Side-chain replacements in a minibinder against a SipL SPOCS domain-containing protein

The target is a SipL SPOCS domain-containing protein from Erysipelotrichales, and the sequence used may represent a single domain. Its site combines strand and loop residues, including Y50, R53 and a hydrophobic run from Y81 to L84, with a helix bearing S90, Q93 and Q94. All structures and changes in binding described here come from computation, not experiment.

Target sequence: MGDMMILTDHEVKTCLVYVLTPILQKYSIEIKEAHLAIHDVIELNAIVAYQDRIIDLATTFTIGYKDHKLCFDNMKGKVEYLFLQLNVVSVLQQLIHDDHFVVHNNSCYYKIDLPIQELTIEDEHLCISLKE

Starting binder sequence: NPLAEERRARVAEVKREFFEEIAENGGEPTPEIEDAVEFLVEFLSDLAQSVSDEGEDESAESFAEFLRELAEFFREFLERRN

Structure prediction before any mutation:
């Protein structure tokens, strides 16, 4: 079956926020605002609250689906709190320890069963190829 | 030792920016800044420990040292004010 779903950046943001919110709540992280743009990579800029402290997040990554996992690859970016900026991957690696969400090197993997054969970026949209 | 030199430069830059923030407020930290420093002491210490526990190379060790130096600087800042 060659069914395709094509998502705009707003739809991708909504889906990511929905999927990530329950995970982040376990680690005292709440998404206050999120802005997502799809180019050749995904750009995400967010304001989050961690233990009631407002933190700015700016990151880029590519996204894929393989072996029952959402893959957020080649992550780059920073987390900023007042005058301090830290690498986003290092902070995530320290804060999140979960059987379903693993940070390794510059990649994040979220274990989830979806009927997805492939995720690609085409013409600034996220294209989802469904499994039969 | 390029990693140690880079680390010391980054620490110095953070200290400079911190004191510039204080100077802009008349030389005294605001209650918001004091609260942030209290939070950062614990957070940076925990992050440094996590990086050290999982790190296996000189780059990870340098980053952990950077975090520990900042945590100690902020801890000393709080202690001197009491």
């Amino acid at each position: 079956m060659g069914d395709m779903m094509i998502l705009t950046d707003h739809e991708v943001k909504t889906c990511l926020v929905y999927v990530l919110t329950p995970i982040l709540q376990k680690y005292s992280i709440e998404i206050k605002e999120a802005h997502l743009a799809i180019h050749d990579v995904i750009e995400l800029n967010a304001i989050v609250a961690y233990q009631d402290r407002i933190i700015d997040l700016a990151t880029t990554f590519t996204i894929g689906y393989k072996d029952h996992k959402l893959c957020f690859d080649n992550m780059k970016g920073k987390v900023e709190y007042l005058f301090l900026q830290l690498n986003v991957v290092s902070v995530l690696q320290q804060l999140i320890h979960d059987d379903h969400f693993v940070v390794h090197n510059n990649s994040c993997y979220y274990k989830i069963d979806l009927p997805i054969q492939e995720l690609t970026i085409e013409d600034e949209h996220l294209c989802i190829s469904l499994k039969e | 030792n390029p990693l140690a030199e880079e680390r010391r430069a980054r620490v110095a830059e953070v200290k400079r920016e911190f004191f510039e923030e204080i100077a802009e407020n008349g030389g005294e930290p605001t209650p918001e800044i004091e609260d942030a420093v209290e939070f950062l002491v614990e957070f940076l210490s925990d992050l440094a420990q996590s990086v050290s526990d999982e790190g296996e190379d000189e780059s990870a060790e340098s980053f952990a040292e950077f975090l520990r130096e900042l945590a100690e600087f902020f801890r000393e800042f709080l202690e001197r004010r009491n």

The 82-residue binder, which serves as the first baseline, meets the target with three helices. Helix 1 touches target F83 and L84, helix 2 spans the site from R53 to Q94, and helix 3 reaches F83 and S90.

The first candidate makes two replacements in helix 2, F39W and S50T. Binder F39 lies against target Y50, R53 and Y81, and S50 against target Q94. The modelled interaction gets stronger, and both replacements enter the baseline. W39 keeps the old partners and adds a hydrogen bond to target Q51, while T50 gains one to Q94. Binder L40 loses touch with target F83. Either new bond could contribute, and this comparison cannot separate them.

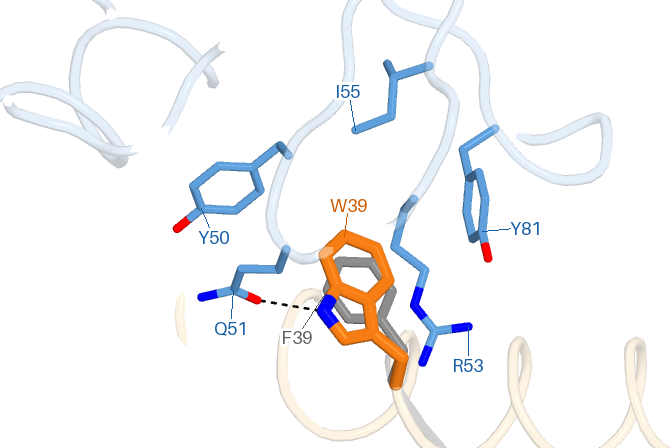
Binder F39W, with the old side chain in gray, the new one in orange, and target Y50, Q51, R53, I55 and Y81 in blue. These views use one predicted model apiece and draw its polar contacts as dashes; the discussion ignores those that don't recur across predictions.

L44K changes a helix 2 leucine that rests on target L84. The modelled interaction becomes much weaker, and L44 stays. No reliable bound arrangement emerges, plausibly because burying a charged lysine against a hydrophobic surface is costly.

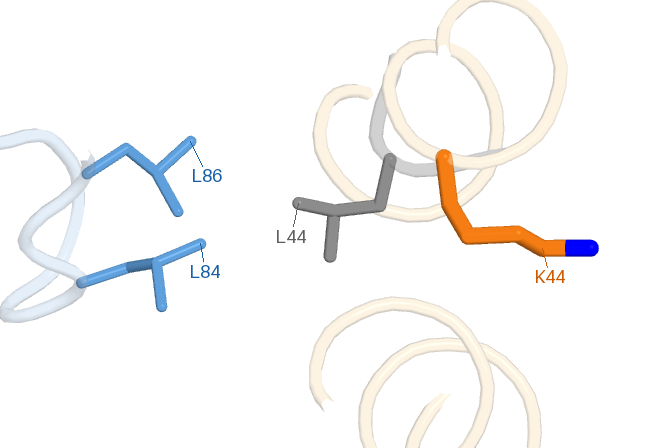
L44K near target L84 and L86, with the variant laid onto the earlier design's pose.

W39F comes paired with E54L in helix 2. Binder W39 contacts target Y50, Q51, R53 and Y81, while E54 hydrogen-bonds to target Q93. Together the replacements weaken the modelled interaction, and neither is kept. F39 lacks the bond to Q51, and L54 only grazes Q93, so either lost hydrogen bond might be responsible.

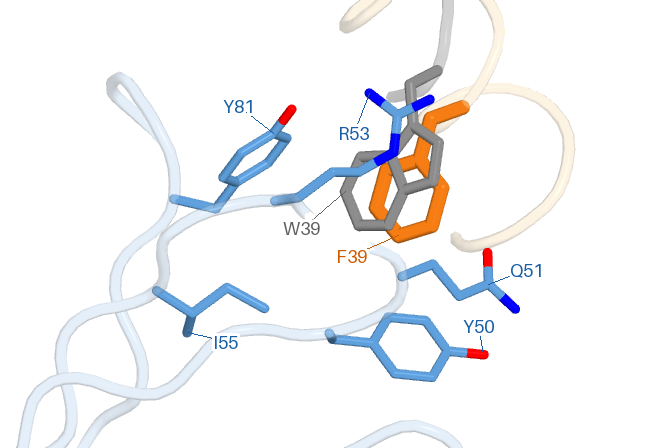
W39F among target Y50, Q51, R53, I55 and Y81.

L40Y and L44V alter helix 2 leucines that touch target Y81 and L84, respectively. A much weaker modelled interaction leaves the baseline as it is. The binder cannot be placed with confidence. Tyrosine may be too bulky or valine too short, but there are no dependable contacts to tell.

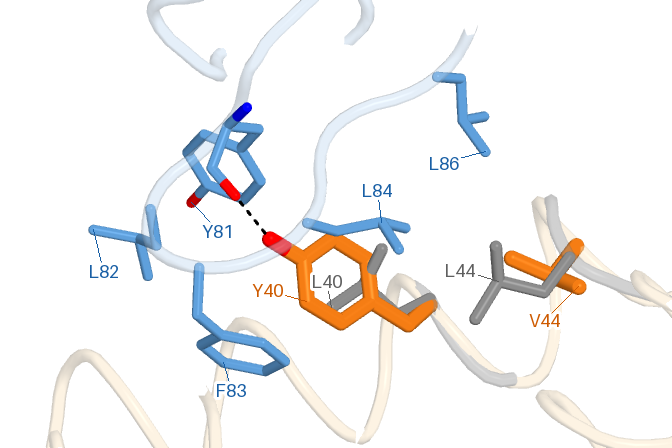
L40Y and L44V beside target Y81, L82, F83, L84 and L86.

E54D shortens the binder side chain that bonds to target Q93 while preserving its charge. The modelled interaction is essentially unchanged, and E54 is retained. D54 hardly reaches Q93, which suggests that this hydrogen bond contributes little.

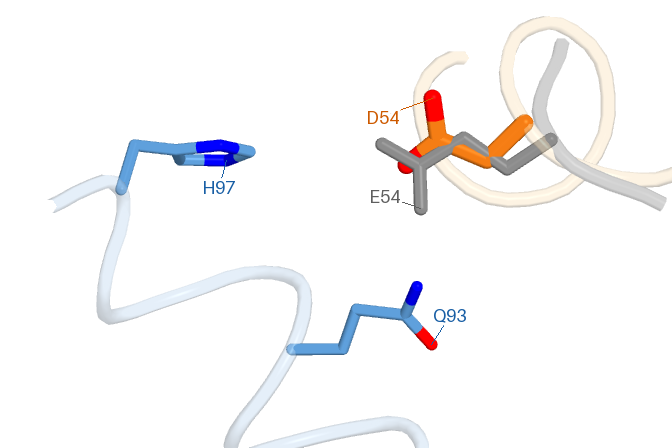
E54D near target Q93 and H97.

A36L enlarges a helix 2 alanine that sits against target Y81. The modelled interaction weakens sharply, and the candidate is set aside. Its position on the target is uncertain. A space that suits a methyl group may have no room for leucine.

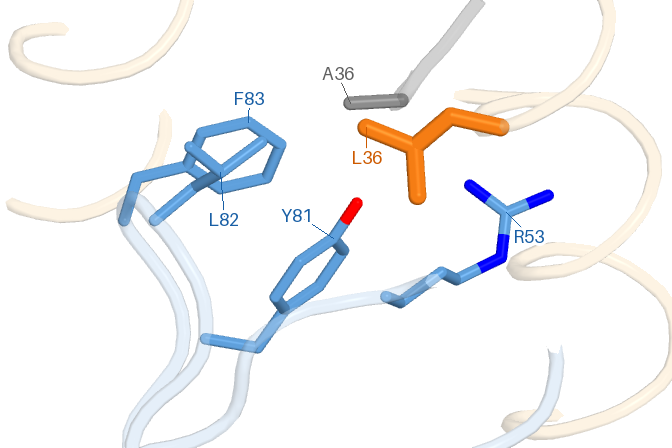
A36L with target R53, Y81, L82 and F83.

A36D changes the same alanine, together with F66L in helix 3, where the phenylalanine brushes target L84 and L86. The result is a weaker modelled interaction, so neither is adopted. D36 forms a salt bridge with target R53 and a hydrogen bond to Y81, while L66 has no stable target contact. Binder R10, E17 and L40 gain contacts with target Q85, F83 and L84, respectively. The cost of burying a carboxylate or removing the ring may outweigh these additions.

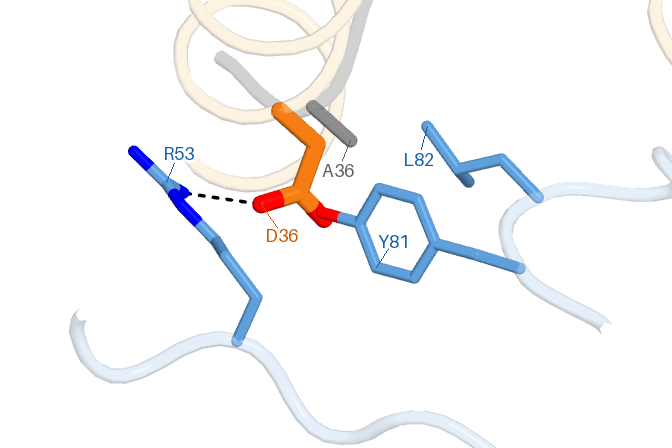
A36D with target R53, Y81 and L82.

F66N alone exchanges that lightly contacting ring for a small polar amide. The modelled interaction gets weaker, and F66 remains. N66 makes no lasting contact with the target, although binder L47 now meets target L86. Phenylalanine may support the binder's own core as well as the interface, a role that smaller residues would fill poorly.

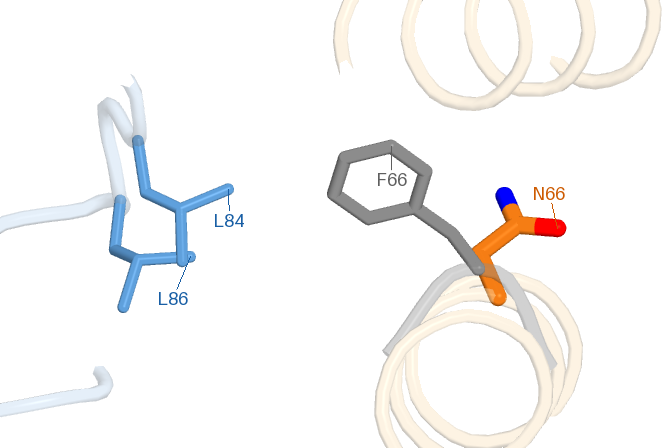
F66N near target L84 and L86.

A36E and L47F replace helix 2 residues that lie against target Y81 and Q94, respectively. The pair weakens the modelled interaction and is dropped. E36 touches target Y81 and L82, and F47 spreads across target L86, S90, V91 and Q94. These broader contacts do not explain the loss, though crowding at either position is possible.

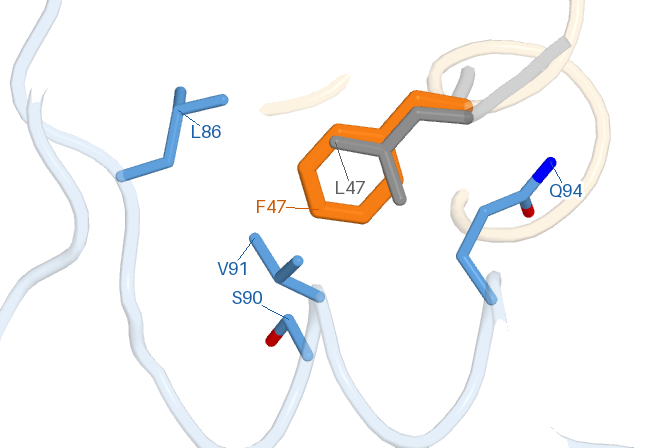
L47F beside target L86, S90, V91 and Q94.

In helix 1, R10A removes an arginine that skims target Q85, and E21D shortens a glutamate with no regular target partner. The modelled interaction is weaker, and the baseline stands. A10 has no persistent contact, D21 grazes target F83, and binder L40 and F43 pick up target F83 and Y50. The contacts offer no clear cause, although aspartate generally favors helices less than glutamate does.

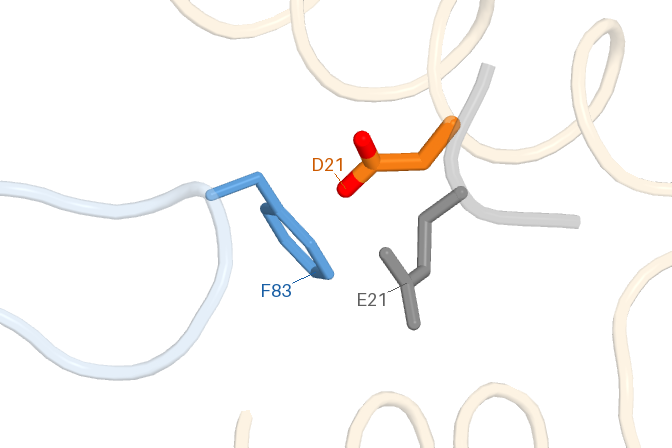
E21D near target F83.

A36E is next made by itself, at the alanine facing target Y81. It weakens the modelled interaction and is not kept. The prediction settles on no trustworthy placement, consistent with a position that accommodates extra bulk or charge poorly.

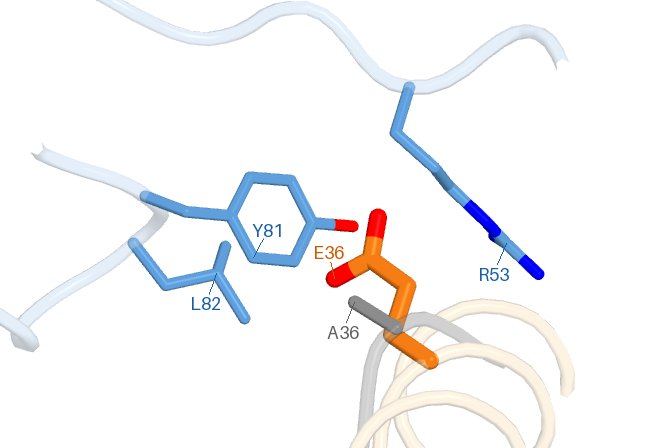
A36E with target R53, Y81 and L82.

T50S restores the original serine where threonine touches and hydrogen-bonds to target Q94. The modelled interaction strengthens, making this the new baseline. S50 still touches Q94 without that bond, while binder F43 gains contact with target Y50 and binder V51 with Q94. Removing a methyl group may let helix 2 settle more closely. Since F39W is now the only difference from the start, the net gain so far belongs to tryptophan, whose ring offers both a broader surface and a hydrogen-bond donor.

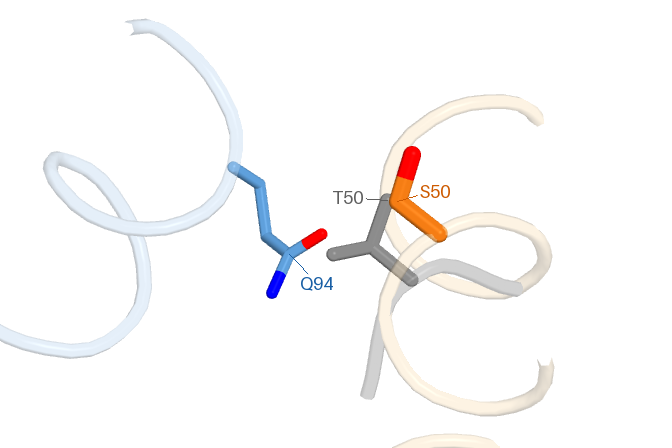
T50S beside target Q94.

V51A trims the neighboring binder residue, which also rests on target Q94. A stronger modelled interaction follows, and A51 joins the baseline. Alanine keeps the contact, and its backbone hydrogen-bonds to Q94. Binder S50 now bonds to the Q94 backbone, and binder L47 reaches target L95. The smaller side chain probably lets the binder and target helices approach each other.

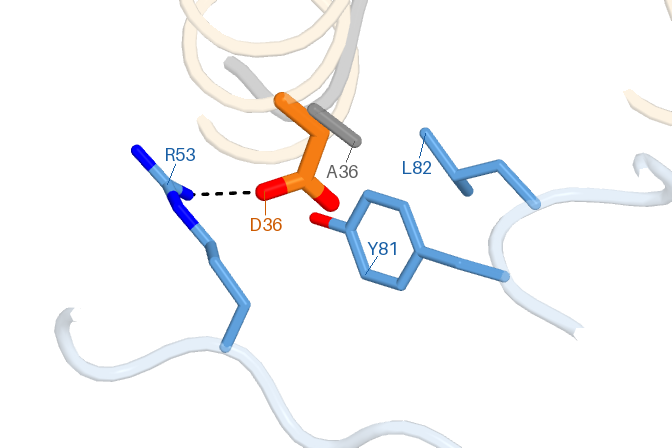

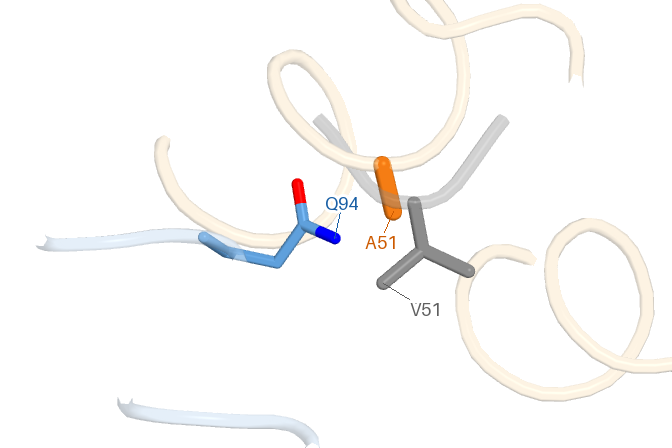

V51A beside target Q94.

F18I and S50D are made together. Binder F18, in helix 1, lies against target F83, while S50 hydrogen-bonds to target Q94 and H97. The modelled interaction gets far weaker, and both are discarded. No convincing bound structure is found. Losing the aromatic pairing or forcing a charge into a close polar contact could each account for this.

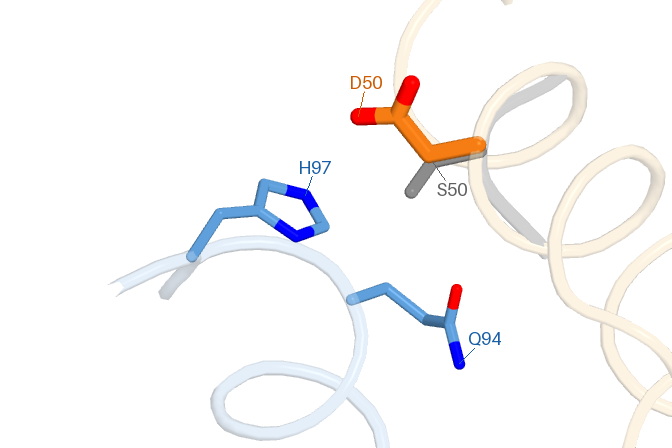
S50D near target Q94 and H97.

V14S puts a hydroxyl-bearing side chain in helix 1 where valine meets target L84. This greatly weakens the modelled interaction, so V14 stays. S14 only brushes target E80 and L82. Binder K15 gains target F83, F18 gains target L82, and L40 moves from target F83 to L84. The rearrangement suggests that valine's hydrophobic contact helps hold the binder in register.

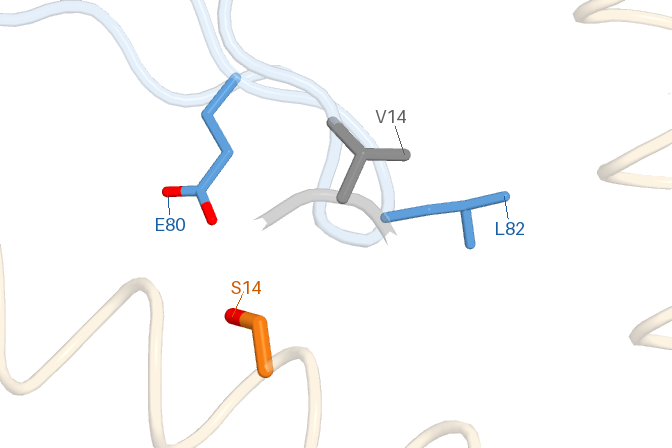
V14S near target E80 and L82, with the old binder laid onto the new pose.

E17R in helix 1 accompanies L40I in helix 2. Binder E17 scarcely touches target F83, and L40 rests on target Y81 and F83. The modelled interaction gets stronger, and both are carried forward. R17 forms a salt bridge with target E80, hydrogen-bonds to the backbone of L82 and F83, and lies along F83. I40 keeps leucine's partners and adds target L84. Arginine's reach and positive charge appear well suited to this loop and its acidic neighbor, but neither replacement is tested alone.

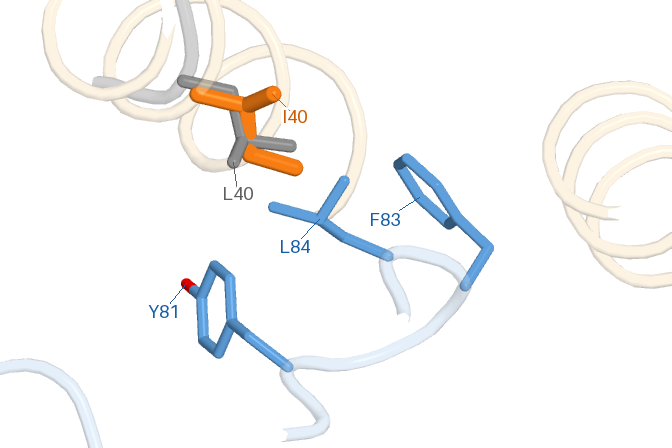
L40I beside target Y81, F83 and L84.

E54N places a neutral amide where the binder's glutamate now only skims target Q93, Q94 and H97. The modelled interaction stays about level, and the baseline keeps E54. N54 rests against H97 with no evident benefit, as might be expected at the interface's edge.

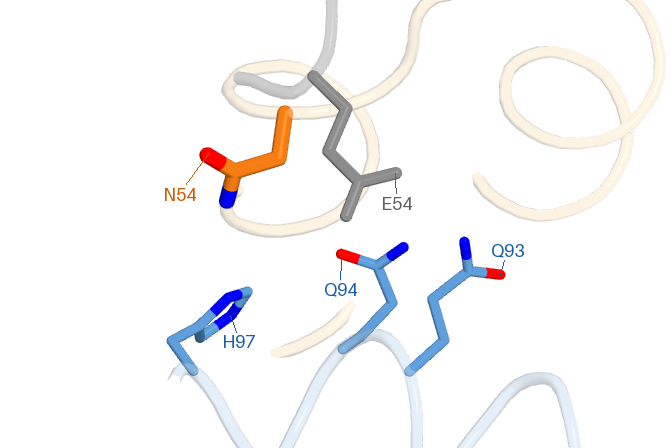
E54N near target Q93, Q94 and H97.

The best design overall carries E17R, F39W, L40I and V51A. Its modelled interaction is much stronger than that of the starting binder, and its interface is predicted with confidence.

Final binder sequence: NPLAEERRARVAEVKRRFFEEIAENGGEPTPEIEDAVEWIVEFLSDLAQSASDEGEDESAESFAEFLRELAEFFREFLERRN

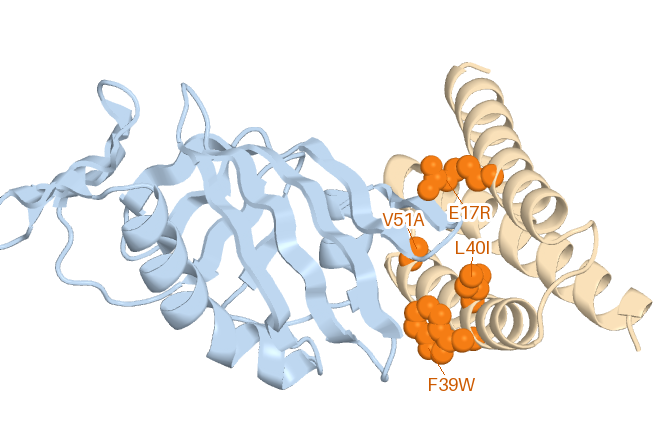
The final complex, with the target in pale blue, the binder in pale orange, and side chains that differ from the start as orange spheres.

The predictions favor a binder that covers target Y81, F83, L84 and L86 with hydrophobic side chains, here V14, F18, A36, I40, L44, F66, L67 and F74. Around these they favor tryptophan at binder position 39, against target Y50 and bonded to Q51, with binder D35 paired to target R53. Arginine at position 17, favored together with I40, reaches target E80 and the loop backbone. At the target helix around Q94, the preferred arrangement is binder L47 followed by small residues, serine at 50 and alanine at 51, while position 54 tolerates aspartate or asparagine. The predictions argue against polar or charged replacements at binder positions 14, 44 and 66, and against larger or acidic residues at 36, even when they add a salt bridge.